How can a small protein get a grip on a surface made mostly of strands and loops? The site in question, on a lipoprotein from Serratia, mixes greasy methionine, valine and proline side chains with amides and charged groups. A binder has to cover the nonpolar patches while finding partners for any polar groups it takes out of water.

The target sequence is: MMGKRTLTLAALTLSLAGCQPAPPSYVENANALIAKQISAISPQTAQCKFAQDGHYWISACSLGNARDTPVFALFEQEGVMQANDNLAIAVVPLNEQARHLSQDPRFTIPVMQRRIPVDAEKASNRLFAQPSR

The starting design, an 87-residue minibinder, is: MIIKLELEIYNDKGEMIEYIEKELKEGESFTLDLPPEAKSVKVIMRIFNENGKELEEFTLNFVGIKAIEFKLDPNLVSYKFEFKKNQ

Nothing here is measured: the structures are predicted, and each outcome comes from comparing how the predicted interfaces score. At the start, binder strand 5 pairs its backbone with target V111 and Q113, while binder strand 7 runs along target V80 to N84. Each round makes one substitution in the template, meaning the best design so far.

Round 1. What does I9->V, in binder strand 1, do to the design?

Result: The variant is superior by the score and becomes the template. Neither isoleucine nor valine, which is one carbon smaller, keeps up any contact with the target, so the contacts do not explain the gain. An adjustment within the binder's own fold is one possibility.

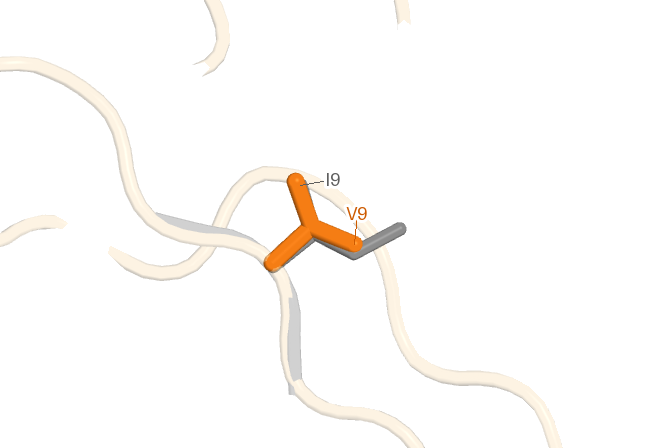
I9->V, with the old binder laid onto the new pose, the old side chain gray and the new one orange; target residues, blue in close-ups, are too distant to appear here. Here and below, any dashes link polar atoms that lie close in one sampled model; a bond that most other predictions lack is treated as absent in the text.

Round 2. How does the binder fare with L76->K in strand 7?

Result: This is expected to hurt greatly, and leucine stays. L76 lies against target G79, V80, M81 and Q82, whereas the lysine variant cannot be placed on the target with confidence. A long, charged side chain probably sits poorly on this uncharged, partly greasy stretch.

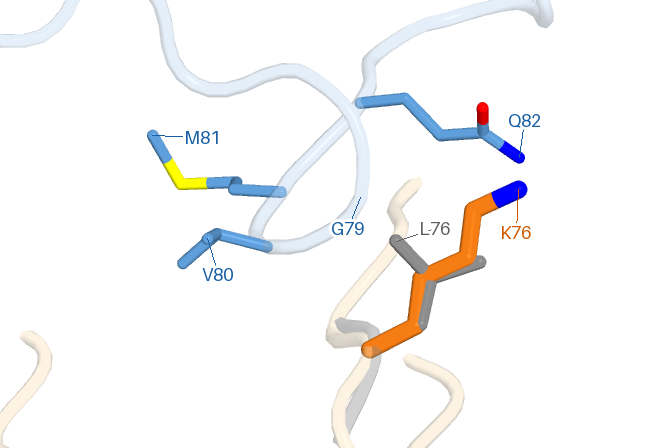
L76->K laid onto the earlier pose, beside target G79, V80, M81 and Q82.

Round 3. What follows from F62->I in binder strand 5?

Result: By the score it is far inferior, so the template stands. Phenylalanine only grazes target P105, and isoleucine makes similarly faint contact with target P105 and T108. So small a difference does not account for the loss, though the ring may help to hold the binder's own shape.

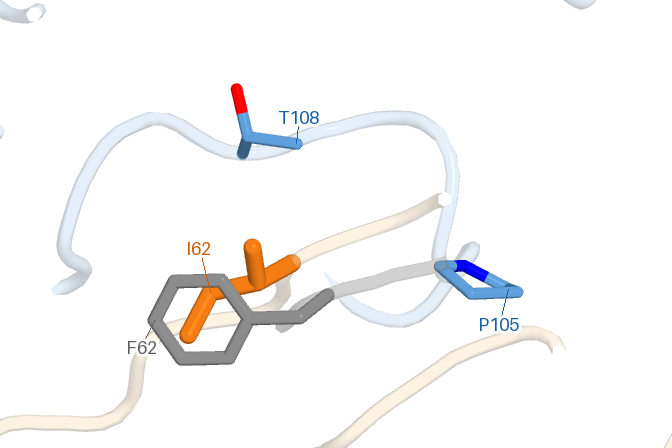
F62->I near target P105 and T108.

Round 4. Binder strand 7 receives V77->Y. What is the effect?

Result: The substitution is expected to hurt badly and is dropped. V77 forms backbone hydrogen bonds with target V80 and Q82. Y77 bonds instead to the backbone of target G79 and M81 and leans on V80, while binder T59 gains a hydrogen bond to target Q113. These contacts show no obvious defect, but the ring may be too bulky for this spot.

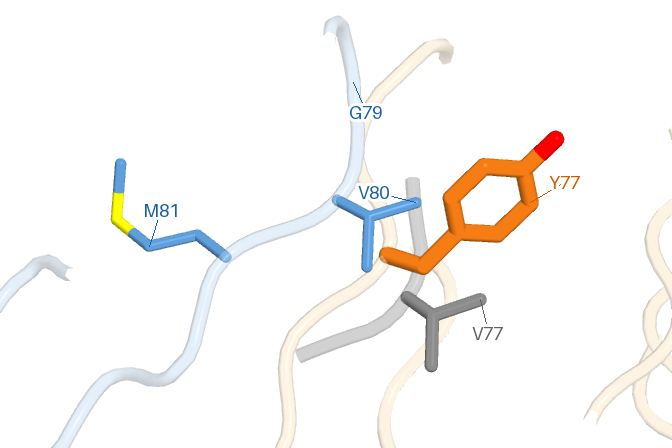
V77->Y with target G79, V80 and M81.

Round 5. Where does F81->S, further along binder strand 7, leave the design?

Result: It is far inferior by the score, and the template is unchanged. F81 rests against target N84 and also makes a backbone hydrogen bond to it. With serine, no reliable arrangement of the complex emerges. Serine offers the same backbone groups, so the missing aromatic surface is the likelier cause.

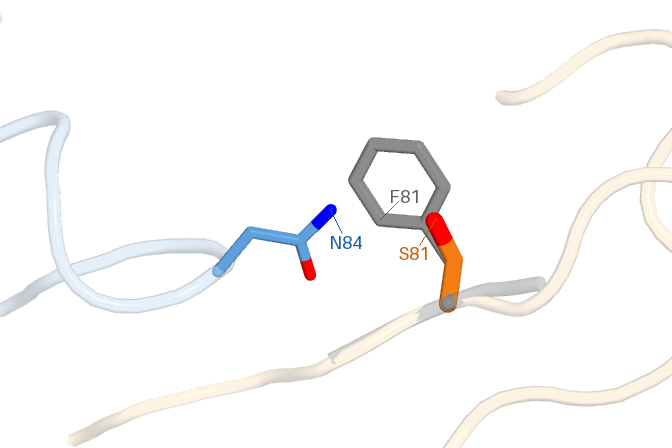
F81->S laid onto the earlier pose, next to target N84.

Round 6. What happens with E57->P in binder strand 5?

Result: Proline is expected to hurt severely and is not kept. E57 pairs backbone to backbone with target Q113 and also lies against it, while the variant's placement is uncertain. The substitution removes both the glutamate side chain and the backbone NH that strands use for pairing, and either loss could matter.

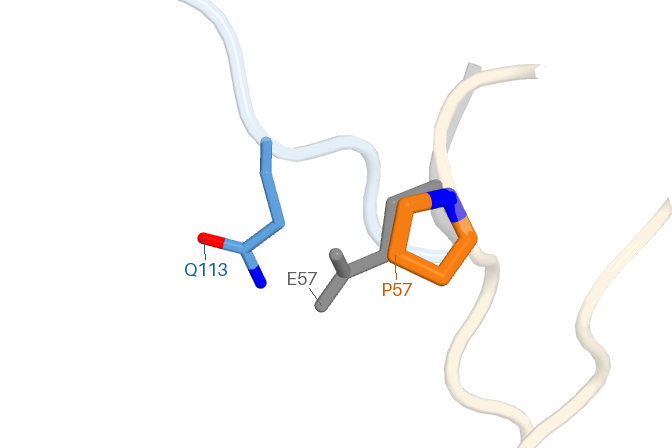
E57->P beside target Q113.

Round 7. How does L76->P, in binder strand 7, compare with the template?

Result: The two are about level by the score, so the template stays. Proline gives up leucine's contacts with target G79 through Q82, and the binder shifts. Binder F58 leaves target A90, binder V77 loses its backbone bond to target V80, and binder Y79 moves from target M81 to G79. Binder F81 now pairs with the backbone of target G79 and M81, which may offset those losses.

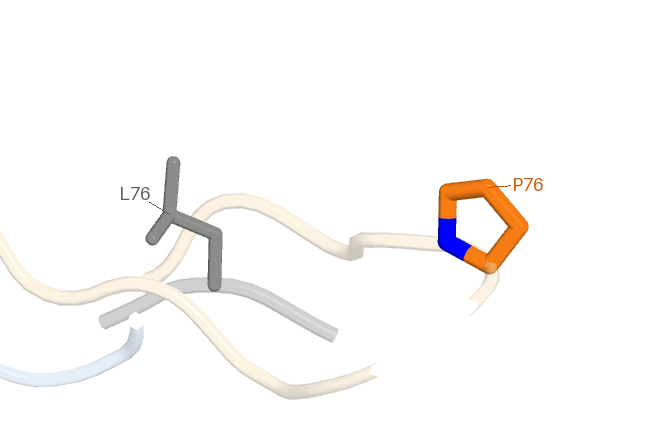
L76->P, with the old binder laid onto the new pose and no target residue near enough to draw.

Round 8. What comes of V77->A at the neighbouring binder position?

Result: It is expected to make little difference and is not carried forward. The binder repositions, and residue 77 loses its backbone bonds to target V80 and Q82. Binder L76 parts from target G79, and binder Y79 from target M81 and Q82. Strand 5 may compensate, as binder N61 meets target T108 and binder F62 meets target A83. A similar score can thus conceal a different interface.

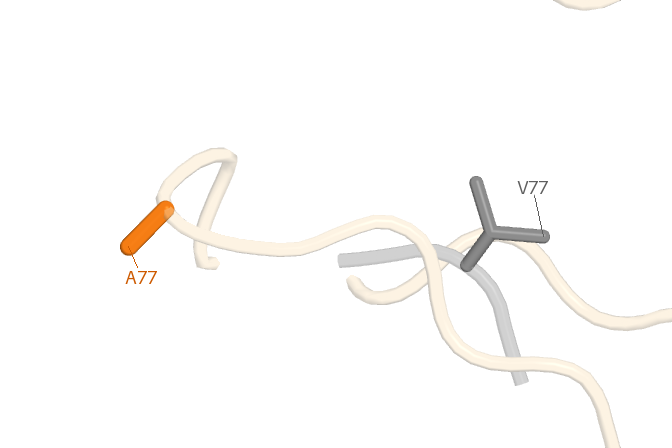
V77->A, with the old binder laid onto the new pose and no target residue within drawing range.

Round 9. In binder strand 5, what is the consequence of V63->F?

Result: The design is far inferior by the score, and valine remains. V63 nestles against P105 and R106 in a target loop, but the phenylalanine variant finds no convincing position on the target. The loop plausibly accommodates a compact side chain more easily than a ring.

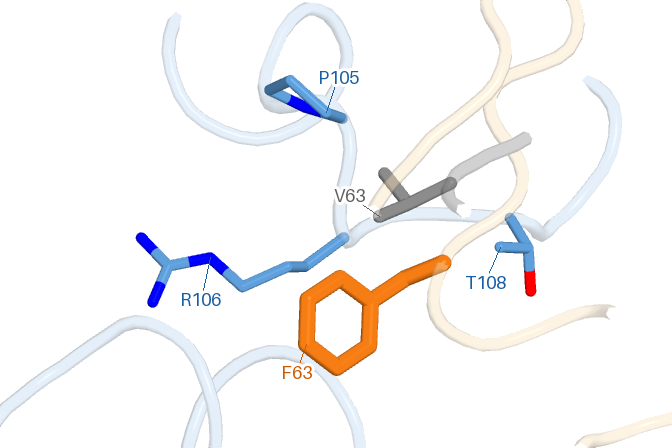
V63->F with target P105, R106 and T108.

Round 10. How does binder strand 7 take L76->W?

Result: Tryptophan is expected to hurt a great deal and is set aside. Leucine's fit along target G79 through Q82 gives way to a complex that cannot be modelled confidently. Tryptophan is largely nonpolar, so its size or shape is the probable difficulty.

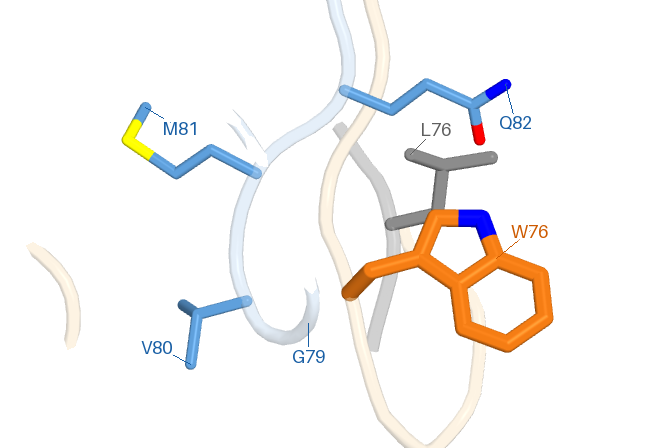
L76->W against target G79, V80, M81 and Q82.

Round 11. And what of L76->F at the same binder position?

Result: This is far inferior by the score, leaving leucine in place. Again no dependable pose replaces the contacts with target G79 through Q82. Taken together, the variants suggest that side chains longer or bulkier than leucine fit poorly, whereas the small proline is tolerated through a shift of the binder.

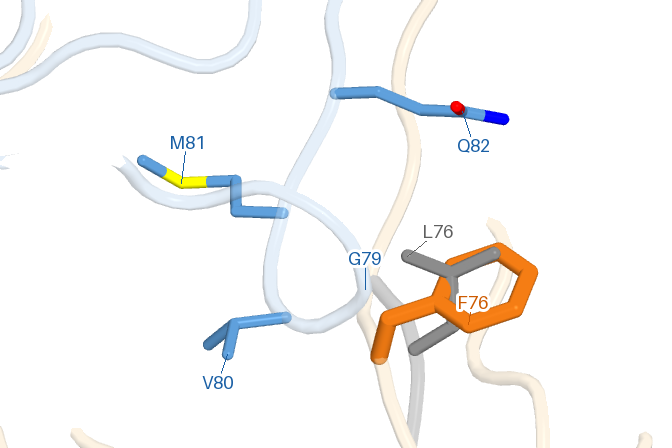
L76->F laid onto the earlier pose, with target G79, V80, M81 and Q82.

Round 12. What does N61->D bring to binder strand 5?

Result: It is expected to hurt sharply, so asparagine is retained. N61 hydrogen-bonds to the backbone of target S102 and sits against target P105, while the aspartate variant has no trustworthy placement. Aspartate has nearly the same shape but lacks the amide's hydrogen-bond donor, and its charge would lie near target D104. Both could contribute.

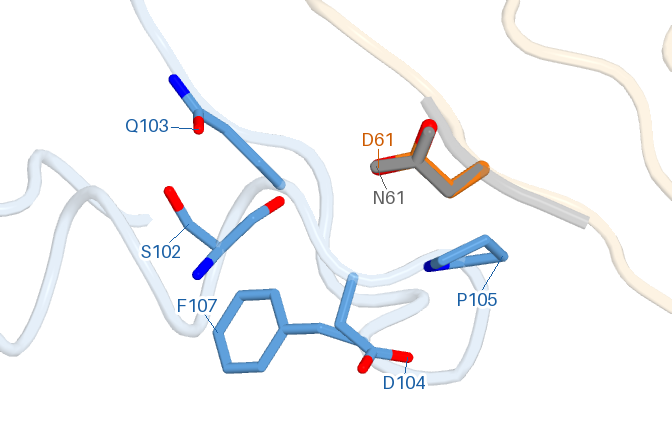
N61->D laid onto the earlier pose, among target S102, Q103, D104, P105 and F107.

Round 13. How does E57->F in binder strand 5 turn out?

Result: The score marks it as far inferior, and glutamate stays. The template's backbone pairing and close contact with target Q113 are replaced by an uncertain pose. Since phenylalanine keeps the backbone NH that proline lacks, the two variants together suggest that the polar, charged side chain itself matters.

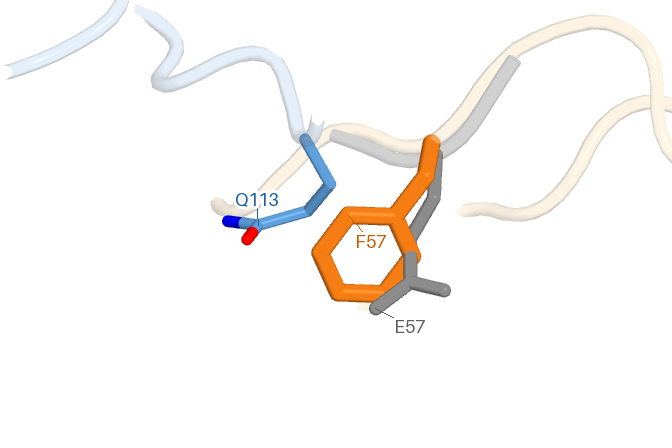
E57->F laid onto the earlier pose, beside target Q113.

Round 14. Binder strand 7 receives F81->Y. How does it compare?

Result: Tyrosine is expected to help and joins V9 in the template. Like phenylalanine, it rests on target N84 and makes a backbone hydrogen bond to it, so the contacts leave the gain unexplained. Keeping the ring that serine lacks while adding a hydroxyl may suit this polar part of the target.

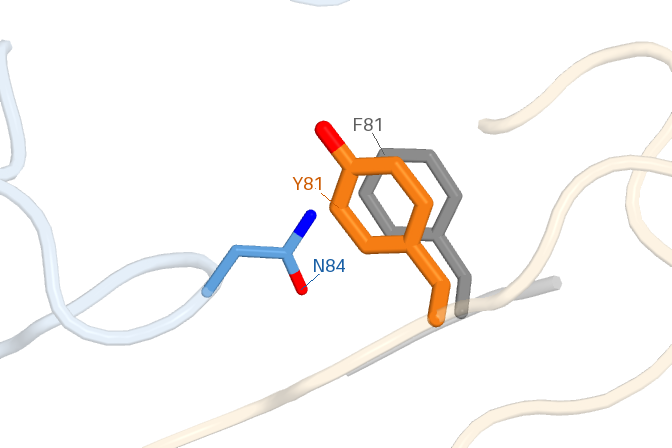
F81->Y next to target N84.

Round 15. What is the effect of F83->Y, also in binder strand 7?

Result: This variant is superior by the score and becomes the template. Neither ring has a lasting contact with the target, but binder F58 gains contact with target V80, and binder V63 with target R106. The benefit therefore seems indirect, perhaps through the way strand 5 settles on the site.

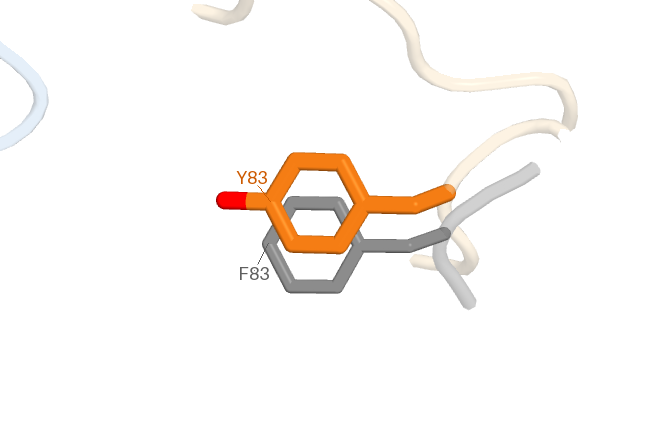
F83->Y, with no target residue close enough to show.

Round 16. How does the design respond to F58->Y in binder strand 5?

Result: It is inferior by the score, and phenylalanine is kept. F58 sits among target Q77, V80, A90 and M112. Tyrosine adds a hydrogen bond to target Q77 and trades contact with V80 for M81, keeping the rest. The new bond may not repay the cost of taking a hydroxyl out of water into mostly nonpolar surroundings.

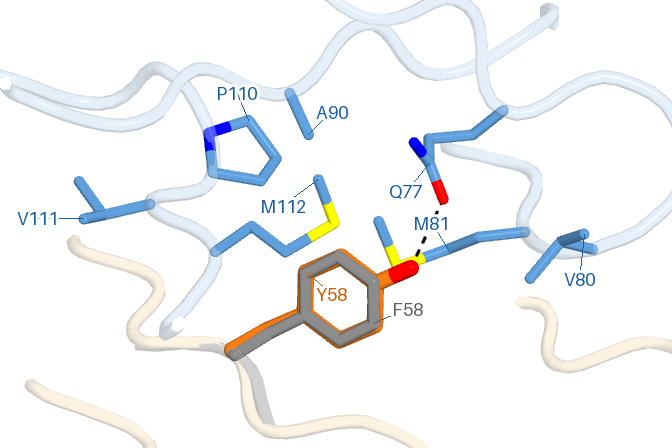
F58->Y among target Q77, V80, M81, A90, P110, V111 and M112.

The best design overall is the template from round 15, which carries I9->V, F81->Y and F83->Y. It is far superior to the start by the score, and its interface is predicted with confidence.

Its sequence is: MIIKLELEVYNDKGEMIEYIEKELKEGESFTLDLPPEAKSVKVIMRIFNENGKELEEFTLNFVGIKAIEFKLDPNLVSYKYEYKKNQ

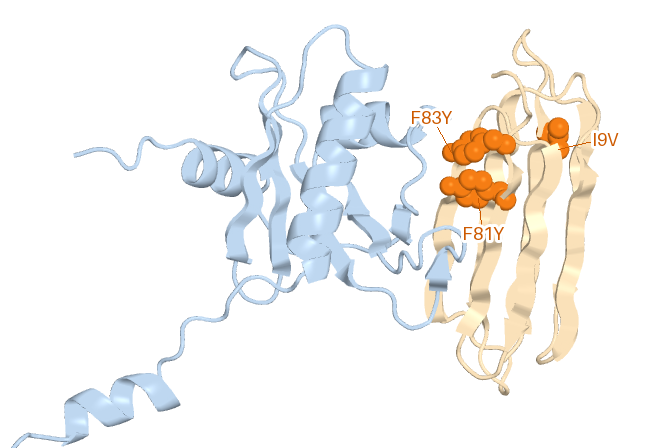
The whole final complex, with the target pale blue, the binder pale orange and the side chains that differ from the start as orange spheres.

The predictions favor a binder that pairs strands with the target's backbone. In strand 5, binder E57 and T59 bond to target Q113 and V111, and binder E56 forms a salt bridge with target R114. In strand 7 of the best design, binder V77 pairs with target G79 and M81, and binder Y79 with target M81 and A83.

Along binder strand 5, the favored side chains are glutamate at 57, a nonpolar ring at 58, a neutral amide at 61 to reach the backbone of target S102 and F107, phenylalanine at 62, and a compact valine at 63. Binder L60 adds nonpolar contact with target P110. Along binder strand 7, the predictions favor modest aliphatic residues at 76 and 77 and tyrosine at 81, which in the best design lies against and hydrogen-bonds to target Q82 and N84. Binder V9 and Y83 are expected to help without steady contacts of their own.

The binder substitutions to avoid, by these predictions, are aromatic rings at 57, 63, 76 and 77, lysine at 76, aspartate at 61, proline at 57, a hydroxyl on the ring at 58, and loss of the ring at 62 or 81.